Substitutions in a minibinder against a Nitrosomonas hemerythrin-like protein

A methionine in a loop just past the end of a helix marks this site on the target, a hemerythrin-like domain-containing protein from Nitrosomonas. Nothing was measured in a lab: the structures were predicted, and each effect was called from the computed interface.

Target sequence, possibly a single domain: MHAVQRQLHTDHYHLQRLLNCLSHEIDCYDYDSHENADLTVILSALDYVHDYPDKWHHPAEDVIFCKLQQKDVKECPLIEQLKSEHREILQATRTIYELFNMAAEDCIVPAYQLLETTRHYIALQRQHIHKENEYIYPLMNKVFTDQEWDAIENAVKIRNDPLFTRQSKKEYEMLYHYIFDLEAHKNH

Starting binder, 65 residues: SRARAKLRELKRKVRERRERGMTEEDREELLRELEEVVEEMRREGIDPDDIHVTMTIFIYEIYKN

Modelled complex:
Amino acid sequence: MHAVQRQLHTDHYHLQRLLNCLSHEIDCYDYDSHENADLTVILSALDYVHDYPDKWHHPAEDVIFCKLQQKDVKECPLIEQLKSEHREILQATRTIYELFNMAAEDCIVPAYQLLETTRHYIALQRQHIHKENEYIYPLMNKVFTDQEWDAIENAVKIRNDPLFTRQSKKEYEMLYHYIFDLEAHKNH
Amino acid sequence: SRARAKLRELKRKVRERRERGMTEEDREELLRELEEVVEEMRREGIDPDDIHVTMTIFIYEIYKN
């Protein structure tokens, strides 16, 4: 398996972990009041999503998906839909990012807007990952030659995940520990 | 509103100090100003949930690299 293939599969696994943790935090906020939810976790997760999935993972997939469409596969309509979903996901995270990056004209952020936008992002991303894992990633693994994969790797230039790595970036260290601790408790 | 005007000014200060490099003294000063604005938001009857989210965003931005 080529390095870019491994990175894309690993990114989906890590994103599913993050989405599960975000969903947990959103659920806590709804039922247990503000005292039980850590909004900083939500903000850090959204900052991460803007930094890596949106900036590298989806653009890398778009390059690969264009090359896959050139193979004239029956899945071309689904591939076009998935590329469109990358733009929808980007818009959802950009809206959230603008809220907490203090770009909005109104400095008071409605709690429901943060939570609902986060829920919308989770739903979009889960459905998106599911379709890619079920229908497109298996196709990718079949149709490209080693030479084509080498060209893809030169074009997309793998970027390391700043959160799910041996040494997380300093700004994501607390988020990484939160995810690890939450997963440890759920396994009990 | 008065709270919103104070929040806009605080937002400007956070952005300015981040551009030049935020010091520990900057963070302490900005937190004191945020506390004052939070009290103003409470006096204006702003929804406590919205105050909490807004305050958390400012704290996050003050301490973010």
């Amino acid at each position: 398996m080529h390095a870019v293939q491994r990175q894309l599969h690993t990114d989906h696994y890590h994103l599913q972990r993050l989405l599960n943790c975000l969903s947990h935090e959103i659920d806590c906020y709804d039922y247990d009041s503000h005292e039980n939810a850590d909004l900083t976790v939500i903000l850090s997760a959204l900052d991460y999503v803007h930094d890596y999935p949106d900036k590298w993972h989806h653009p890398a997939e778009d390059v690969i998906f264009c090359k896959l469409q050139q193979k004239d596969v029956k899945e071309c309509p689904l591939i076009e839909q998935l590329k469109s979903e990358h733009r929808e996901i980007l818009q959802a995270t950009r809206t959230i990012y603008e809220l907490f990056n203090m770009a909005a004209e109104d400095c008071i952020v409605p709690a429901y807007q943060l939570l609902e936008t986060t829920r919308h992002y989770i739903a979009l991303q889960r459905q998106h990952i599911h379709k890619e894992n079920e229908y497109i990633y298996p196709l990718m693994n079949k149709v490209f030659t080693d030479q084509e994969w080498d060209a893809i790797e030169n074009a997309v230039k793998i970027r390391n995940d700043p959160l799910f790595t041996r040494q997380s970036k300093k700004e994501y260290e607390m988020l990484y520990h939160y995810i690890f601790d939450l997963e440890a408790h759920k396994n009990h | 509103s008065r709270a919103r005007a104070k929040l806009r000014e605080l937002k400007r200060k956070v952005r300015e100090r981040r551009e030049r490099g935020m010091t520990e003294e900057d963070r302490e000063e900005l937190l004191r100003e945020l506390e004052e604005v939070v009290e103003e938001m409470r006096r204006e009857g702003i929804d406590p949930d919205d105050i909490h989210v807004t305050m958390t965003i400012f704290i996050y931005e003050i301490y973010k690299n």

In the starting model, binder helix 1 lay along the target loop running from that methionine, M102, to P110. Binder helix 3 set I57 against target L43, F100 and V109, while binder Y60 and K64 reached the target's D47. Each mutant was built on and compared with the best design so far, called the reference.

1. Taken alone, the I57R mutant was predicted to bind about as tightly as the reference. The isoleucine had filled a hydrophobic patch formed by target L43, F100 and V109. Arginine kept F100, hydrogen-bonded to its backbone and reached M102, while binder M41 left target I108. The new polar contact may have paid for the lost packing, and isoleucine stayed.

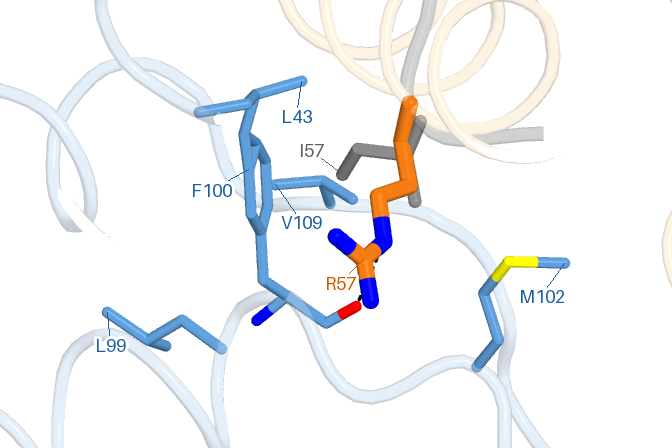
I57R near target L43, F100, M102 and V109, with the old side chain gray, the new one orange and target residues blue. Throughout, dashed lines are the polar contacts of just the one model drawn; the text counts only contacts that most of the models share.

2. Under Y60K, the modelled interface became far weaker. The helix 3 tyrosine had lain across target T40, L43 and S44 and hydrogen-bonded to target D47. The mutant could not be placed reliably, so I can only infer that a slender lysine, though its charge suits the aspartate, was no replacement for the ring.

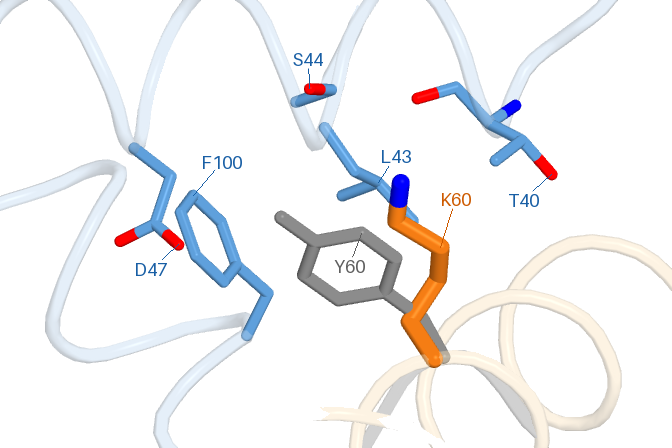
Y60K overlaid on the reference pose, beside target T40, L43, S44 and D47.

3. For N65Y, the model expected binding to rise. The binder's C-terminal asparagine had only grazed target K170 and E171, whereas tyrosine packed against both, and binder F58 gained contact with target C107. A broad ring probably suited the aliphatic stems of the lysine and glutamate. This mutant became the reference.

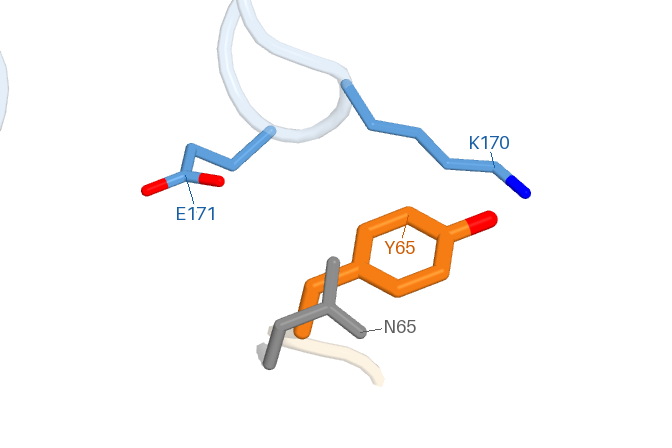
N65Y beside target K170 and E171.

4. The R15F/M41I/K64Y mutant was predicted to bind far less tightly than the reference and had no dependable placement. Binder R15 had hydrogen-bonded to the target M102 backbone, M41 had touched target I108, and K64 had formed a salt bridge with target D47. Phenylalanine cannot donate that bond and tyrosine lacks the charge, but the blame could not be divided.

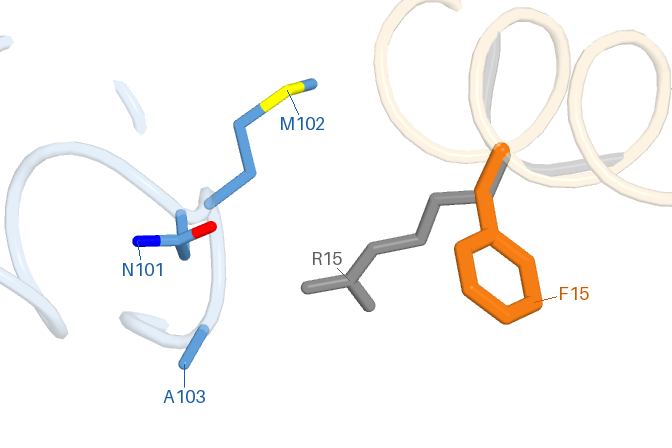
R15F overlaid on the reference pose, near target N101, M102 and A103.

5. Under R4Y/R8G/Y65F, the modelled interface became weaker. In binder helix 1, Y4 still touched target D106 and I108 but gave up the salt bridge to D106, and G8 made a main-chain hydrogen bond with target A104. F65 kept target K170 but lost E171. Binder K11 also lost its bond to the target M102 backbone, and binder F58 left target C107. The missing charge pair was a plausible cost, though it was not isolated.

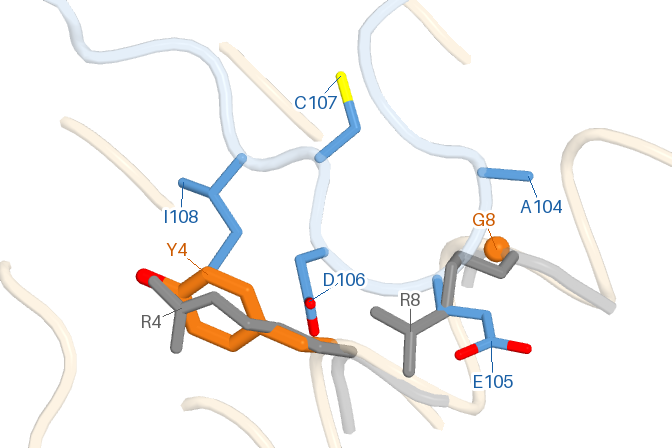
R4Y and R8G along the target loop from A104 to I108.

6. For L7I, the model expected binding to fall. The helix 1 leucine had touched target C107 and I108, but isoleucine reached only I108. Binder K11 lost its bonds to the target backbone at M102 and A104, and binder T54 left I108. Branching nearer the main chain may have changed how the helix sat on the loop.

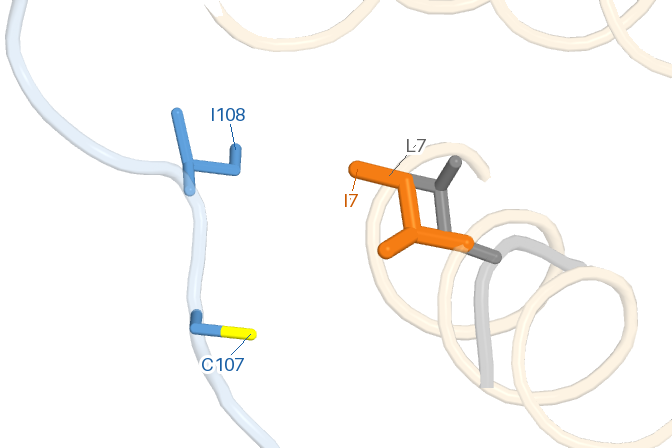
L7I beside target C107 and I108.

7. Taken alone, the I57F mutant was predicted to bind less tightly. The ring kept target F100 but traded L43 and V109 for A104, and binder K11 lost contacts with target M102 and C107. Since a long, flexible arginine had been tolerated, I suspect the ring's rigid width more than its size.

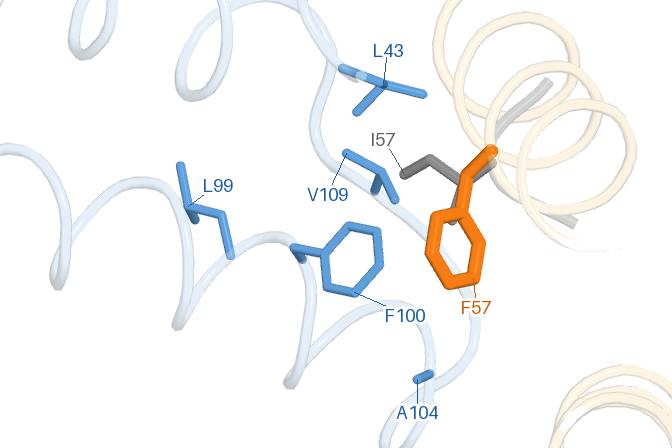
I57F among target L43, F100, A104 and V109.

8. Under E61Q, the computed interface became stronger. The helix 3 glutamate had simply rested on target M102. Glutamine kept that contact and hydrogen-bonded to target N101 and the F100 backbone, while binder K64 also bonded to N101. An amide can donate to a backbone carbonyl where a carboxylate cannot, which probably explains the gain. Q61 was carried forward.

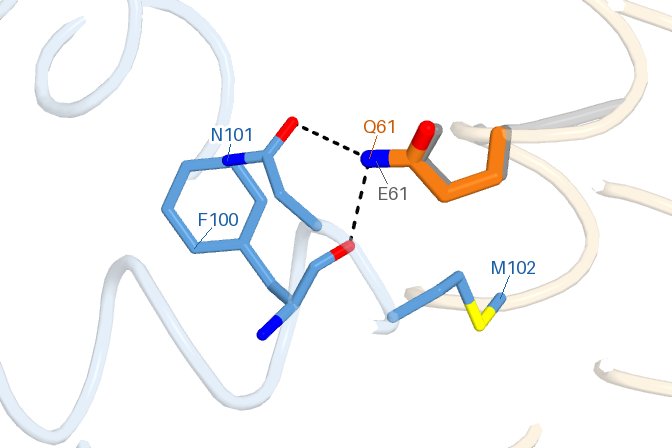
E61Q beside target F100, N101 and M102.

9. For K11A/I46R/D47E, the model expected binding to rise. A11 kept target M102 but gave up the lysine's contacts with target C107 and A104. In the binder loop, R46 only brushed target I108, as isoleucine had, and position 47 made no lasting contact before or after. Binder R8 and F58 gained packing against target E105 and C107, but the contacts did not clearly explain the result. All three substitutions entered the reference.

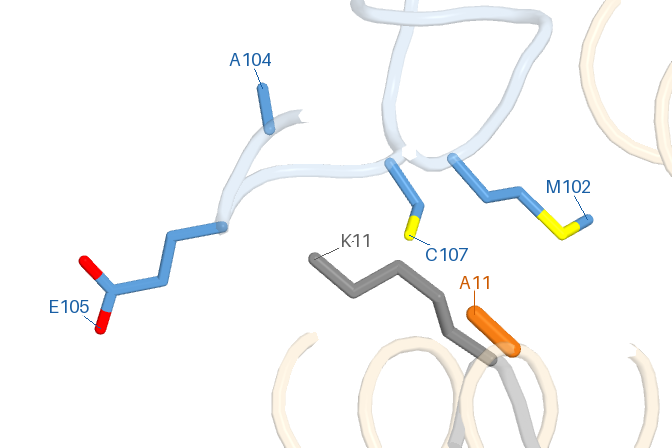
K11A near target M102, A104, E105 and C107.

10. The L7Y/V53G/Q61S mutant was predicted to bind far less tightly, and its position on the target was uncertain. Binder L7 had touched target I108, V53 had covered target V109 and A111, and Q61 had bonded to target F100 and N101. A bulky tyrosine, a helix-weakening glycine or a short serine could each have contributed.

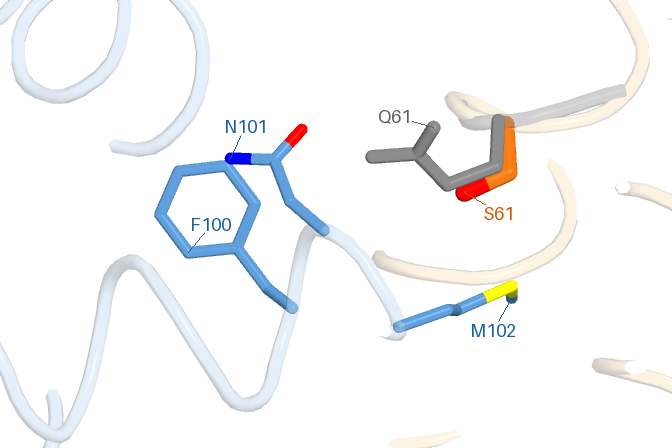
Q61S overlaid on the reference pose, beside target F100, N101 and M102.

11. Under R46I, the modelled interface became far weaker. The restored isoleucine packed against target I108, and binder L7 and T54 regained loop contacts, yet binder Q61 and K64 lost their hydrogen bonds to target N101. Arginine therefore mattered in this background while scarcely touching the target, perhaps through its charge or the way it seated the binder.

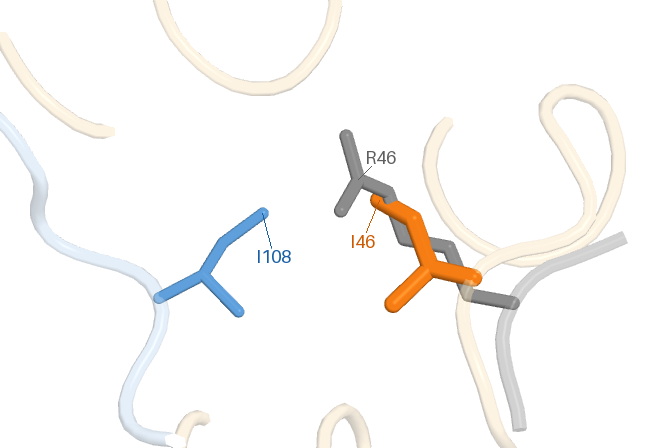
R46I beside target I108.

12. For D49E/F58T/Y65N, the model expected binding to fall steeply and found no convincing complex. Binder D49 had hydrogen-bonded to target Y29 and H34, F58 had covered target M102 and C107, and Y65 had lain on target K170. Removing the rings probably cost packing, though their share could not be separated from that of D49E.

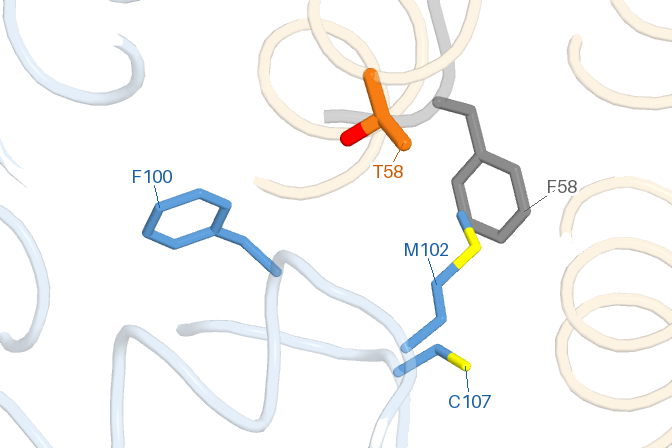
F58T overlaid on the reference pose, near target F100, M102 and C107.

13. The V14L/D49N/Y60F mutant was predicted to bind far less tightly. L14 drew away from target M102, while N49 kept the bonds to target Y29 and H34 and added Y31. F60 stayed on target T40, L43 and S44 but lost D47 and F100, and the binder's bonds to target N101 disappeared. The missing tyrosine hydroxyl was a likely but unproven cause.

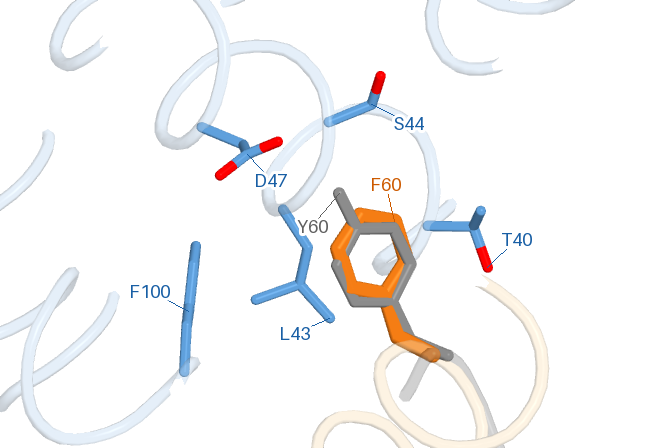
Y60F among target T40, L43, S44, D47 and F100.

14. Under D49E, the computed interface became weaker. Glutamate lay against target Y31 and A111 and abandoned the hydrogen bonds to Y29 and H34. Aspartate and asparagine had both made those bonds, so the extra methylene probably overshot them.

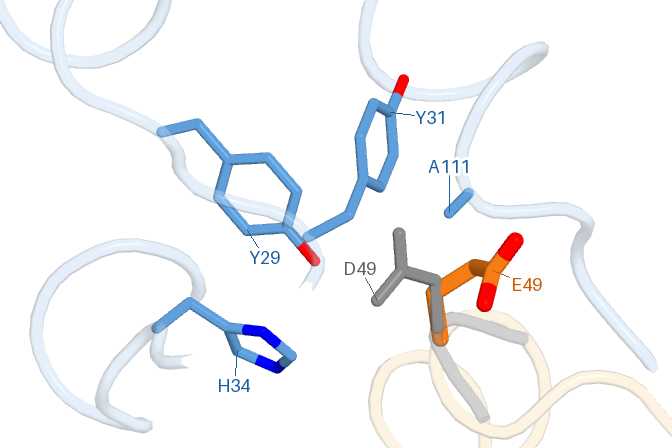
D49E near target Y29, Y31, H34 and A111.

15. For A11R/D49E/F58Y, the model expected binding to fall. R11 added bonds to the target backbone at A104 and E105, but E49 again missed target Y29 and H34, and Y58 lost target C107. D49E had been unfavorable alone, so the other substitutions could not be judged.

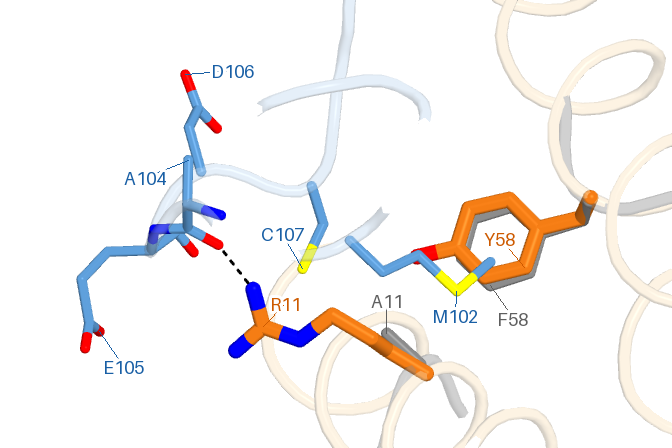
A11R and F58Y near target M102, A104, E105 and C107.

16. Taken alone, the F58I mutant was predicted to bind less tightly. The helix 3 phenylalanine had spanned target M102 and C107, whereas isoleucine reached only M102, and binder Y60 left target F100. The ring's reach seemed to be needed to bridge the loop.

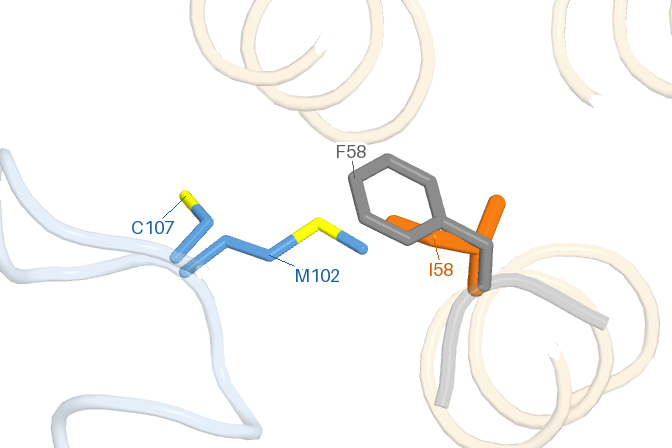
F58I beside target M102 and C107.

17. Under I57F, now on the updated reference, the modelled interface became far weaker. The ring touched target L43, F100 and V109 just as isoleucine had, so the contacts gave no explanation. A poor steric fit would agree with mutant 7.

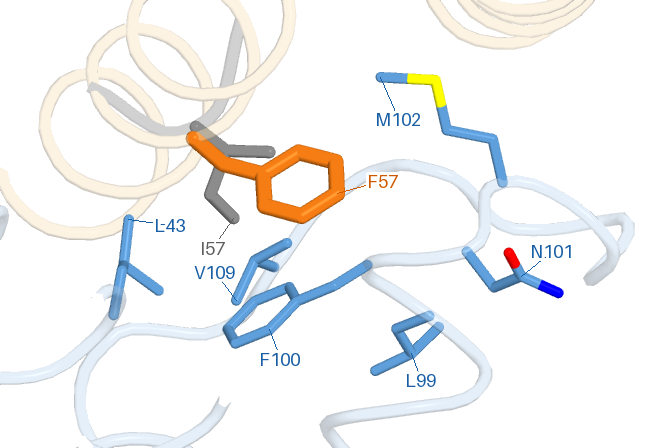
I57F among target L43, F100, M102 and V109.

18. For A11S/R15M/Q61N, the model expected binding to fall sharply. Each new side chain still touched target M102, but M15 lost the arginine's bond to its backbone, and N61 kept the target F100 backbone while missing N101. The lost hydrogen bonds probably mattered, although no substitution was tested separately.

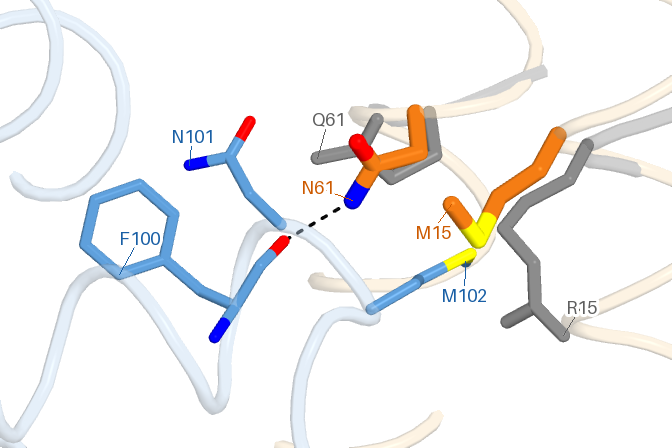
Q61N and R15M beside target F100, N101 and M102.

The best design was mutant 9, carrying K11A/I46R/D47E/E61Q/N65Y. It was predicted to bind far better than the start, with a confidently modelled interface.

Final sequence: SRARAKLRELARKVRERRERGMTEEDREELLRELEEVVEEMRREGREPDDIHVTMTIFIYQIYKY

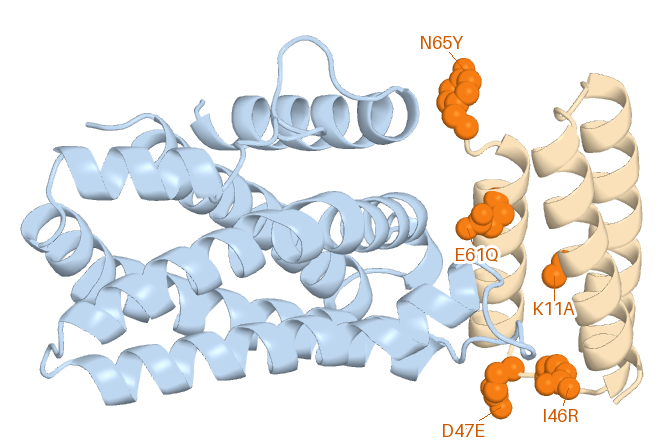
The final complex, with the target pale blue, the binder pale orange and side chains that differ from the start as orange spheres.

The predictions favored a binder whose helix 3 carried the interface: isoleucine at 57 on target L43, F100 and V109, phenylalanine at 58 across target M102 and C107, and tyrosine at 60 reaching target D47. Around that core they favored a short aspartate at 49 for target Y29 and H34, glutamine at 61 for target F100 and N101, leucine at 7, arginine at 46 and tyrosine at 65. Binder R4, R15, V53 and K64 also looked worth keeping, though they were changed only in combination. The predictions argued against an aromatic ring at 57, lysine at 60, isoleucine at 7, 46 or 58, and a longer acid at 49.